# Editing a minibinder against a diguanylate cyclase

The target was a diguanylate cyclase from Pseudomonadota.

Target sequence: MLTGTLNRRSIVQNLQAALDDPTQTPCVLALDIDFFKKVNDTHGHQTGDQVLIHFCRTIETMLRKGDLLGRMGGEEFLVVANTPSLTDAMGLAERIRASIASTPCPCSPDTPIAITTSVGVAQPRVGETMEQLLERADEALYRAKHAGRNRVMMAGAAIA

Starting binder sequence: QQQQQQEDEDIFLDIFMKMYIKLQDADDKYLNDDDEDADEKYEEEAKKIYEEAAKKLKENVTEEDFDYYKNQLLRMFKLFLDFFRERRRQQ

Predicted starting complex, target first:
């Protein structure tokens, strides 16, 4: 498998299991590689595949025991962080964003490829379904992309 | 009795998100700044952003909760400093 990460089905199953466990407080980070289509269009799909691998390996160095990384599709990824607080999840998200931005992919034989990521972070609410949690993370990700990309946004507690 | 703890958490989260956005903006601003004192300028600006957030927190949450939430702001501020320094070393 290209990235060695969980596939969509597996990461979603693990998230649901974590949400069902009353001893866990899983936060989710929804991630997109900024301008990934341009990478493929400019450098070809083999290089795009190397960018996907680089992205995942960089993130994995920052995950703690119990954190999960999965590929939702294309250039879309999900981190499930079993953290005691939203602020810890926001710290992990910034660590990921900053590291990706500062670590060009060495996949090009001539020039390393600079990439960035946008991140939406959501903490589960009481009575919220997994689908609603993911939707809030996706909405925060959308806001990060439209605020200029290479950004982390938190889902608001007051946003329903 | 009131749900003061929940109200303090809501106040904290608003202050936290505003601080976080400002720290991201400052980081982005000084990453592109070629002045030889850009590092010092970033660190001074980031410290001011944290201090303003801590002041707003003190003014708006109970004394019982202040140290707990202030420690969360401080940890985030230090994380931004650490990652800014890391990236400047790589340049």
């Amino acid at each position: 498998m290209l990235t060695g990460t969980l596939n969509r089905r597996s990461i979603v199953q693990n998230l649901q299991a974590a949400l069902d466990d009353p001893t866990q407080t899983p936060c989710v980070l929804a991630l997109d590689i900024d301008f990934f289509k341009k990478v493929n269009d400019t450098h070809g799909h083999q290089t795009g595949d190397q960018v996907l691998i680089h992205f995942c390996r960089t993130i994995e160095t920052m995950l703690r025991k119990g954190d999960l990384l999965g590929r939702m599709g294309g250039e879309e990824f999900l981190v499930v962080a079993n953290t005691p607080s939203l602020t810890d999840a926001m710290g992990l998200a910034e660590r990921i964003r900053a590291s990706i931005a500062s670590t060009p992919c060495p996949c090009s034989p001539d020039t390393p490829i600079a990439i960035t990521t946008s991140v939406g972070v959501a903490q589960p609410r009481v009575g919220e379904t997994m689908e609603q949690l993911l939707e809030r993370a996706d909405e925060a990700l959308y806001r990060a992309k439209h605020a200029g990309r290479n950004r982390v946004m938190m889902a608001g507690a007051a946003i329903a | 009795q009131q749900q003061q703890q929940q109200e303090d958490e809501d106040i904290f989260l608003d202050i936290f998100m505003k601080m976080y956005i400002k720290l991201q903006d400052a980081d982005d601003k000084y990453l592109n700044d070629d002045d030889e004192d850009a590092d010092e300028k970033y660190e001074e600006e980031a410290k001011k952003i944290y201090e303003e957030a801590a002041k707003k927190l003190k003014e708006n949450v109970t004394e019982e909760d202040f140290d707990y939430y202030k420690n969360q702001l401080l940890r985030m501020f230090k994380l931004f400093l650490d990652f800014f320094r890391e990236r400047r070393r790589q340049q």

Every structure and binding outcome described here was predicted computationally rather than measured.

## F to L at position 12, R to E at position 75

Binder F12, in helix 1, rested against target T87, and binder R75, in helix 3, formed a salt bridge with target D88. Judged against the running best, initially the starting binder, these edits conferred greatly diminished predicted binding. No reliable bound structure emerged. Glutamate facing D88 probably turned attraction into repulsion, although the smaller leucine may also have contributed.

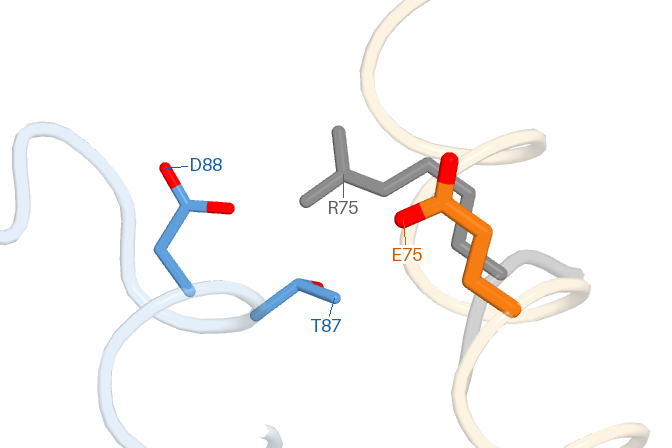
R to E at position 75 near target T87 and D88, with the old side chain gray, the new one orange and target residues blue. These views use one predicted model apiece and draw its polar contacts as dashes; some don't hold up in repeat predictions, and the text doesn't count them.

## Q to K at position 72, L to T at position 79

In binder helix 3, Q72 touched and hydrogen-bonded to target T87, while L79 lay against target G91 and E94. The edits yielded a binder predicted to grip the target less firmly than the running best. Its placement was too uncertain to assign contacts. Lysine may have suited T87 poorly, or threonine may have covered less of the target helix.

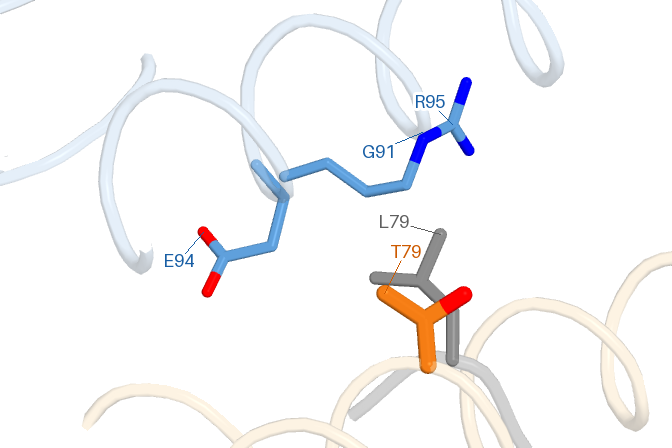
L to T at position 79 near target G91, E94 and R95.

## M to R at position 76, L to A at position 79

Binder M76 contacted target M90 and G91, next to where binder L79 met G91 and E94. Applied to the running best, these edits were predicted to be highly detrimental to binding. The binder found no dependable position. Placing a charge against a nonpolar patch while shortening a neighboring hydrophobic side chain plausibly disrupted the packing.

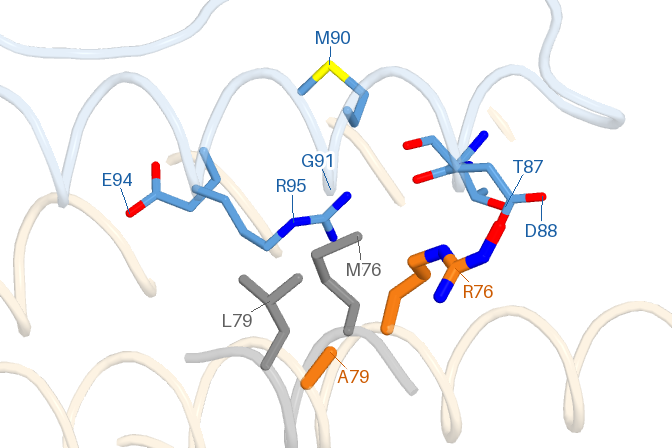
M to R at position 76 and L to A at position 79 near target T87, D88, M90, G91, E94 and R95.

## F to D at position 83, R to M at position 87

Late in binder helix 3, F83 lay against target R95 and A98, and R87 touched target S102 near the like-charged R97. For this variant, the computed strength of binding shrank. Binder D83 only grazed R95, and M87 only grazed S102. Losing the broad aromatic surface was a likely cause, though the edits were not separated.

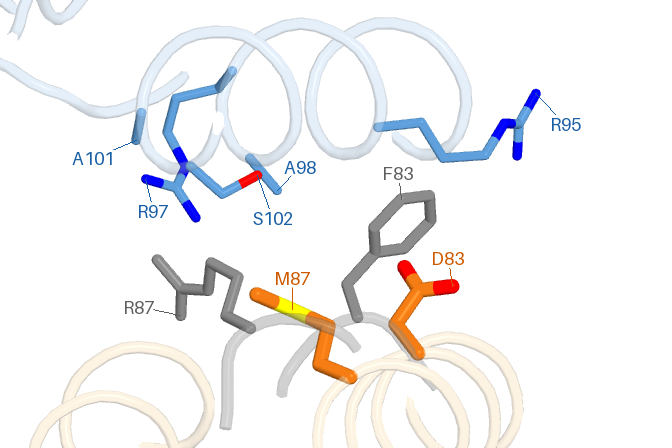
F to D at position 83 and R to M at position 87 near target R95, R97, A98, A101 and S102.

## M to Q at position 17, R to K at position 75

Binder M17, in helix 1, lay against M153 and M154 of a target strand, and binder R75 paired with target D88. Judged against the running best, these edits conferred improved predicted binding, and both were carried forward. Binder Q17 kept the methionine contacts and added hydrogen bonds to the backbone of target V152 and M154. Binder K75 kept the salt bridge and also touched target T87, while F12 and L79 lost their contacts. Glutamine's amide probably helped by satisfying exposed backbone groups, but lysine may share the credit.

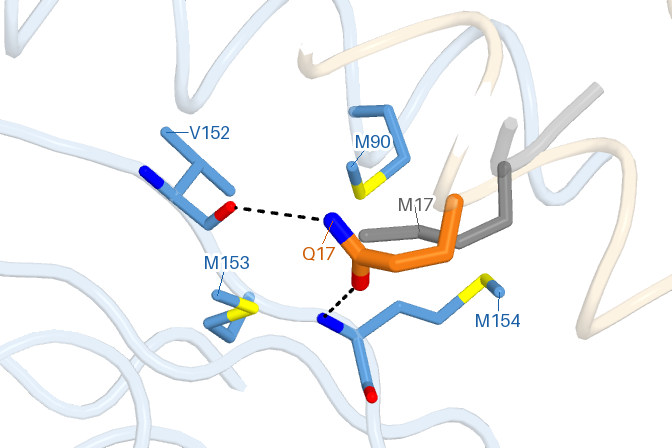
M to Q at position 17 near target M90, V152, M153 and M154.

## Y to F at position 20, Q to R at position 24, M to I at position 76

Binder Y20 contacted target M90, E94 and V152, hydrogen-bonding to E94 and the V152 backbone. Binder Q24 touched target R97 and R151 and bonded to the N150 backbone, while binder M76 touched M90. The edits yielded a binder expected to grip about as firmly as the running best, and were not kept. F20 preserved the packing without the hydrogen bonds, and I76 shifted to target T87. R24 retained the N150 bond but sat near the positive R97 and R151, so gains and losses may have cancelled.

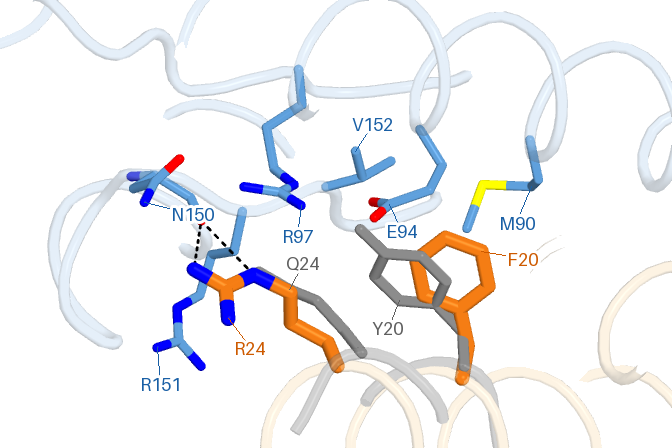
Q to R at position 24 and Y to F at position 20 near target M90, E94, R97, N150, R151 and V152.

## Q to W at position 17, R to V at position 87

Binder Q17 bonded to the backbone of target V152 and M154, and binder R87 sat near target R97. Applied to the running best, these edits were predicted to be severely detrimental to binding. No trustworthy complex was obtained. Bulky tryptophan probably could not reproduce the amide's fit against the strand, and valine, which favors helices poorly, may have added to the loss.

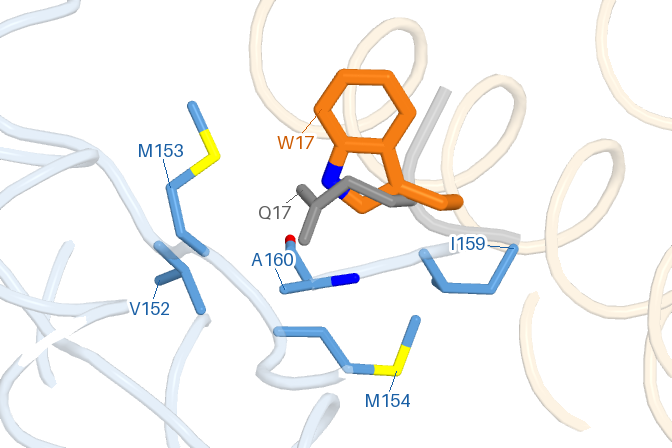
Q to W at position 17 near target V152, M153, M154, I159 and A160.

## D to I at position 10, I to K at position 21

In binder helix 1, D10 had no stable target contact, and I21 brushed target R151 and M153. For this variant, the modelled strength of binding fell. I10 also stayed clear of the target. K21 came close to R151, and the salt bridge between binder D25 and R151 disappeared, suggesting that the added positive charge disturbed that pairing.

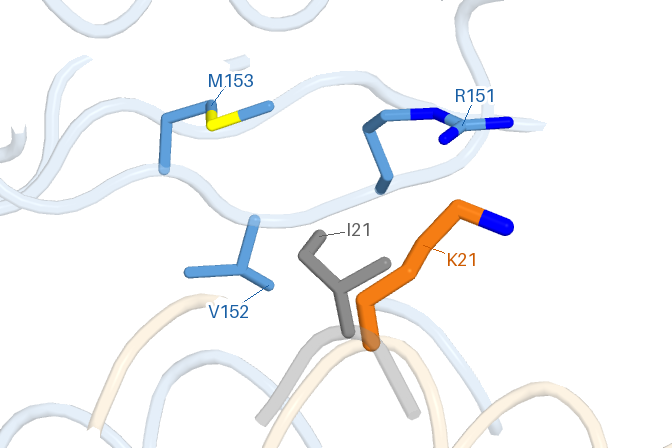
I to K at position 21 near target R151, V152 and M153.

## D to N at position 14, D to Q at position 27, Y to S at position 68

In the running best, binder D14 and D27 in helix 1 and Y68 in helix 3 all lacked lasting target contacts. Judged against it, these edits conferred improved predicted binding, and all were carried forward. Binder N14 hydrogen-bonded to the backbone of A158 in a target loop, and Q27 bonded to target E94, while S68 made no regular contact. Amides can donate hydrogen bonds where carboxylates cannot, which may explain the combined gain.

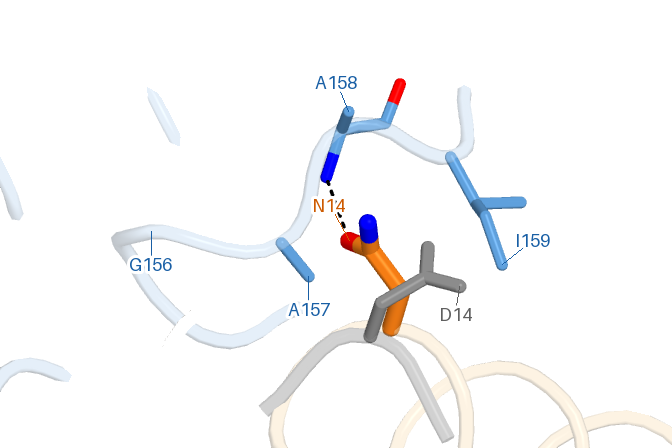
D to N at position 14 near target G156, A157, A158 and I159.

## Q to L at position 17, D to Q at position 25

Binder Q17 bonded to the target strand's backbone and touched M153, M154, A157 and I159, while binder D25 formed a salt bridge with target R151. The edits yielded a binder predicted to grip far less firmly than the running best. L17 retained only nonpolar contact with M154 and A157, and Q25 had no steady partner. Removing the backbone bonds and salt bridge together probably loosened helix 1 from the strand.

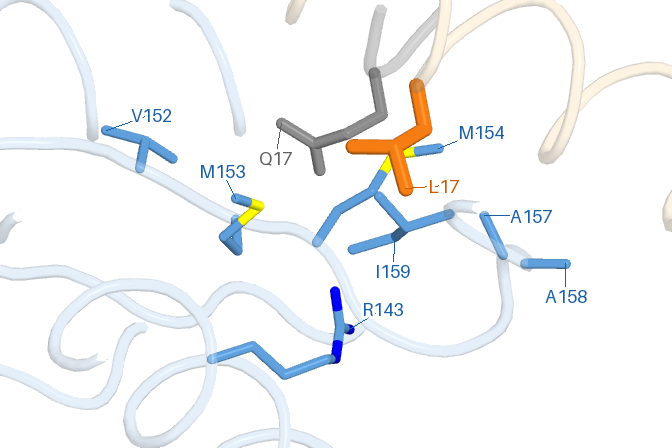
Q to L at position 17 near target R143, V152, M153, M154, A157, A158 and I159.

## Y to F at position 20, Q to S at position 24

Binder Y20 lay against target M90, E94 and V152 and hydrogen-bonded to E94. Binder Q24 touched target R97 and bonded to R151 and the N150 backbone. Applied to the running best, these edits were predicted to be beneficial for binding, and both were carried forward. F20 kept the ring contacts, and S24 hydrogen-bonded to E94 and R97. Serine may have replaced the tyrosine hydroxyl as a partner for E94. Phenylalanine had earlier brought no net gain alongside R24 and I76, so its value may depend on its neighbors.

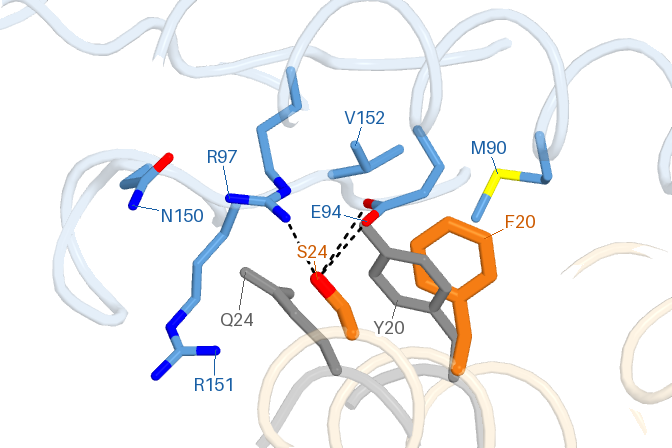
Y to F at position 20 and Q to S at position 24 near target M90, E94, R97, N150, R151 and V152.

## F to Y at position 16, F to M at position 20, D to E at position 28

Binder F16 contacted target T87, M90 and M154, binder F20 contacted M90, E94 and V152, and binder D28 paired with target R97. For this variant, the predicted strength of binding shrank sharply. The new residues kept all those partners, and Y16 added a hydrogen bond to T87, so the contacts did not explain the loss. A partly buried hydroxyl or the loss of a rigid ring might have been responsible.

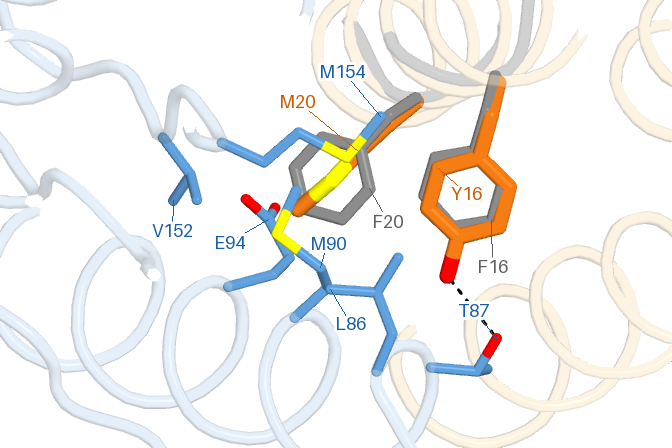
F to Y at position 16 and F to M at position 20 near target L86, T87, M90, E94, V152 and M154.

## L to E at position 13, Q to D at position 72

Binder L13, in helix 1, touched target M154 and G156, while binder Q72 now only skimmed target T87. Judged against the running best, these edits conferred essentially no change in predicted binding and were not kept. E13 still reached M154, and D72 remained in marginal contact with T87. Both positions appeared peripheral enough to accept a negative charge.

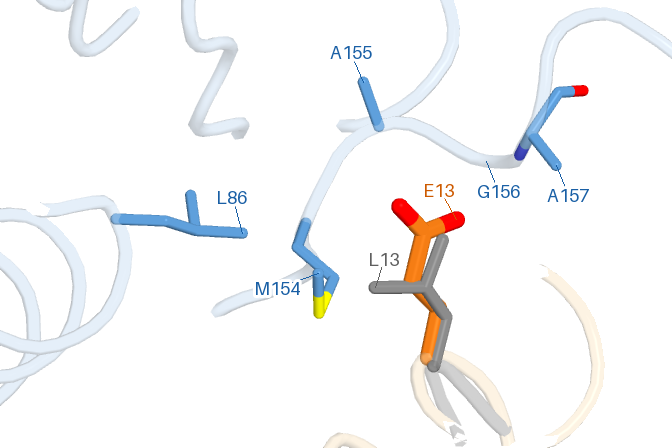
L to E at position 13 near target L86, M154, A155, G156 and A157.

## E to R at position 7, K to Y at position 70

Neither binder E7 in helix 1 nor K70 in helix 3 consistently touched the target. The edits yielded a binder expected to grip about as firmly as the running best, which was retained. Neither replacement engaged the target, which probably explained the tolerance.

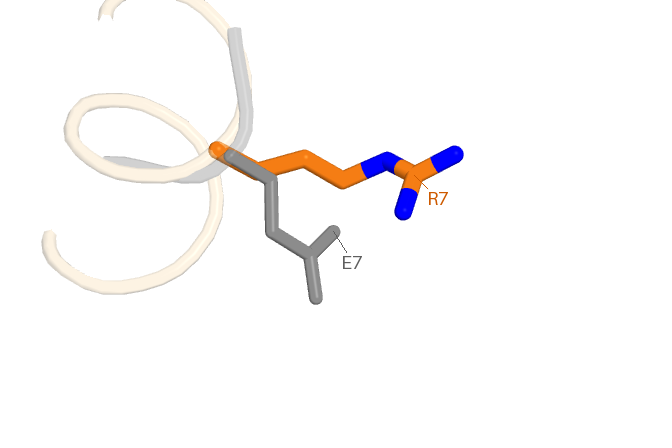
E to R at position 7, with no target residue close enough to be drawn.

## I to T at position 11, L to E at position 13, R to L at position 87

Binder I11 had no stable target contact, and L13 touched target M154 and G156. Binder R87 lay against target A98 and hydrogen-bonded to S102. Applied to the running best, these edits were predicted to be roughly neutral for binding and were not kept. T11 made no steady contact, E13 kept M154, and L87 only brushed A98. The bond to S102 therefore seemed dispensable.

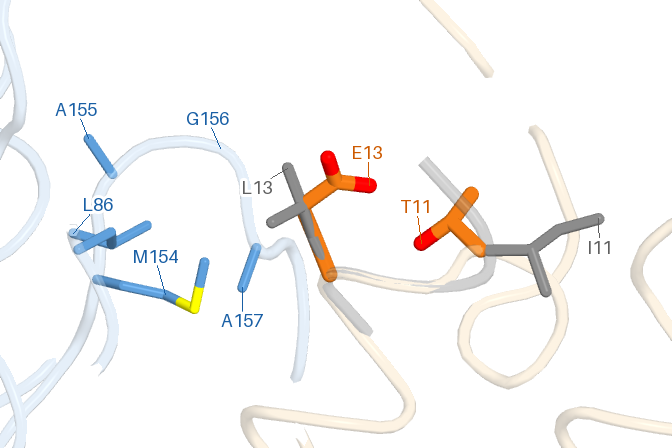
L to E at position 13 and I to T at position 11, with target L86, M154, A155, G156 and A157.

## I to N at position 21, R to L at position 87

Binder I21 rested against target M153, and binder R87 met target A98 and S102. For this variant, the computed strength of binding persisted at about the same level, leaving the running best unchanged. N21 lightly touched target R151 and V152, and L87 again grazed A98. Unlike lysine, neutral asparagine brought no positive charge toward R151, which may explain its tolerance.

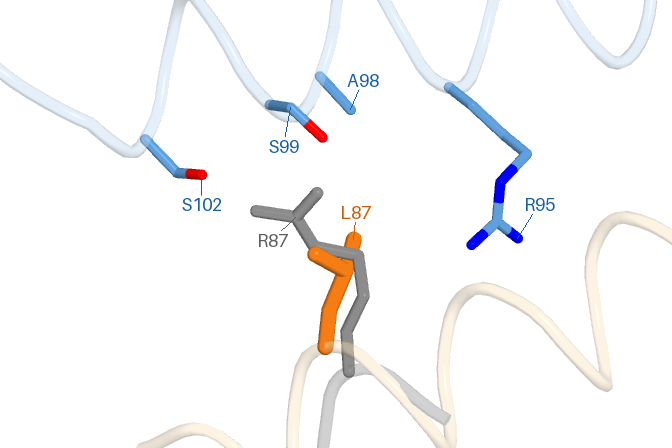
R to L at position 87 near target R95, A98, S99 and S102.

## The overall best design

The best design carried N14, Q17, F20, S24, Q27, S68 and K75. It was predicted to bind far better than the starting binder, with a confidently modelled interface.

Final binder sequence: QQQQQQEDEDIFLNIFQKMFIKLSDAQDKYLNDDDEDADEKYEEEAKKIYEEAAKKLKENVTEEDFDSYKNQLLKMFKLFLDFFRERRRQQ

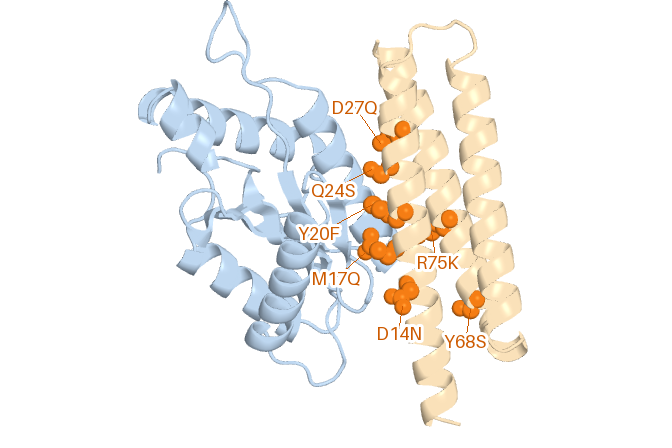
The final complex, with the target pale blue, the binder pale orange and side chains that differ from the start as orange spheres.

## What this target wants from a binder

The predictions favored a hydrophobic center bordered by well-matched polar groups, although edits came in combinations and individual roles remain inferred. Binder F16 and F20 covered the patch around target M90, while M76, F80 and F83 followed the target helix from T87 to R95.

Around that center, the predictions favored glutamine at binder position 17 for the backbone of target V152 and M154, and asparagine at 14 for the A158 backbone. Serine at 24 and glutamine at 27 served target E94. Charges were complementary, with binder D25 facing target R151, D28 facing R97, K75 facing D88 and E86 facing R95. Binder positions 7, 11, 13 and 70 tolerated the edits tried, and position 87 accepted leucine.

The predictions argued against designs with an acid at binder position 75, lysine at 21, a charge at 76 or 83, or leucine or tryptophan at 17. They also disfavored designs that shortened L79, or that replaced F16 and F20 together, even when the same target residues stayed in contact.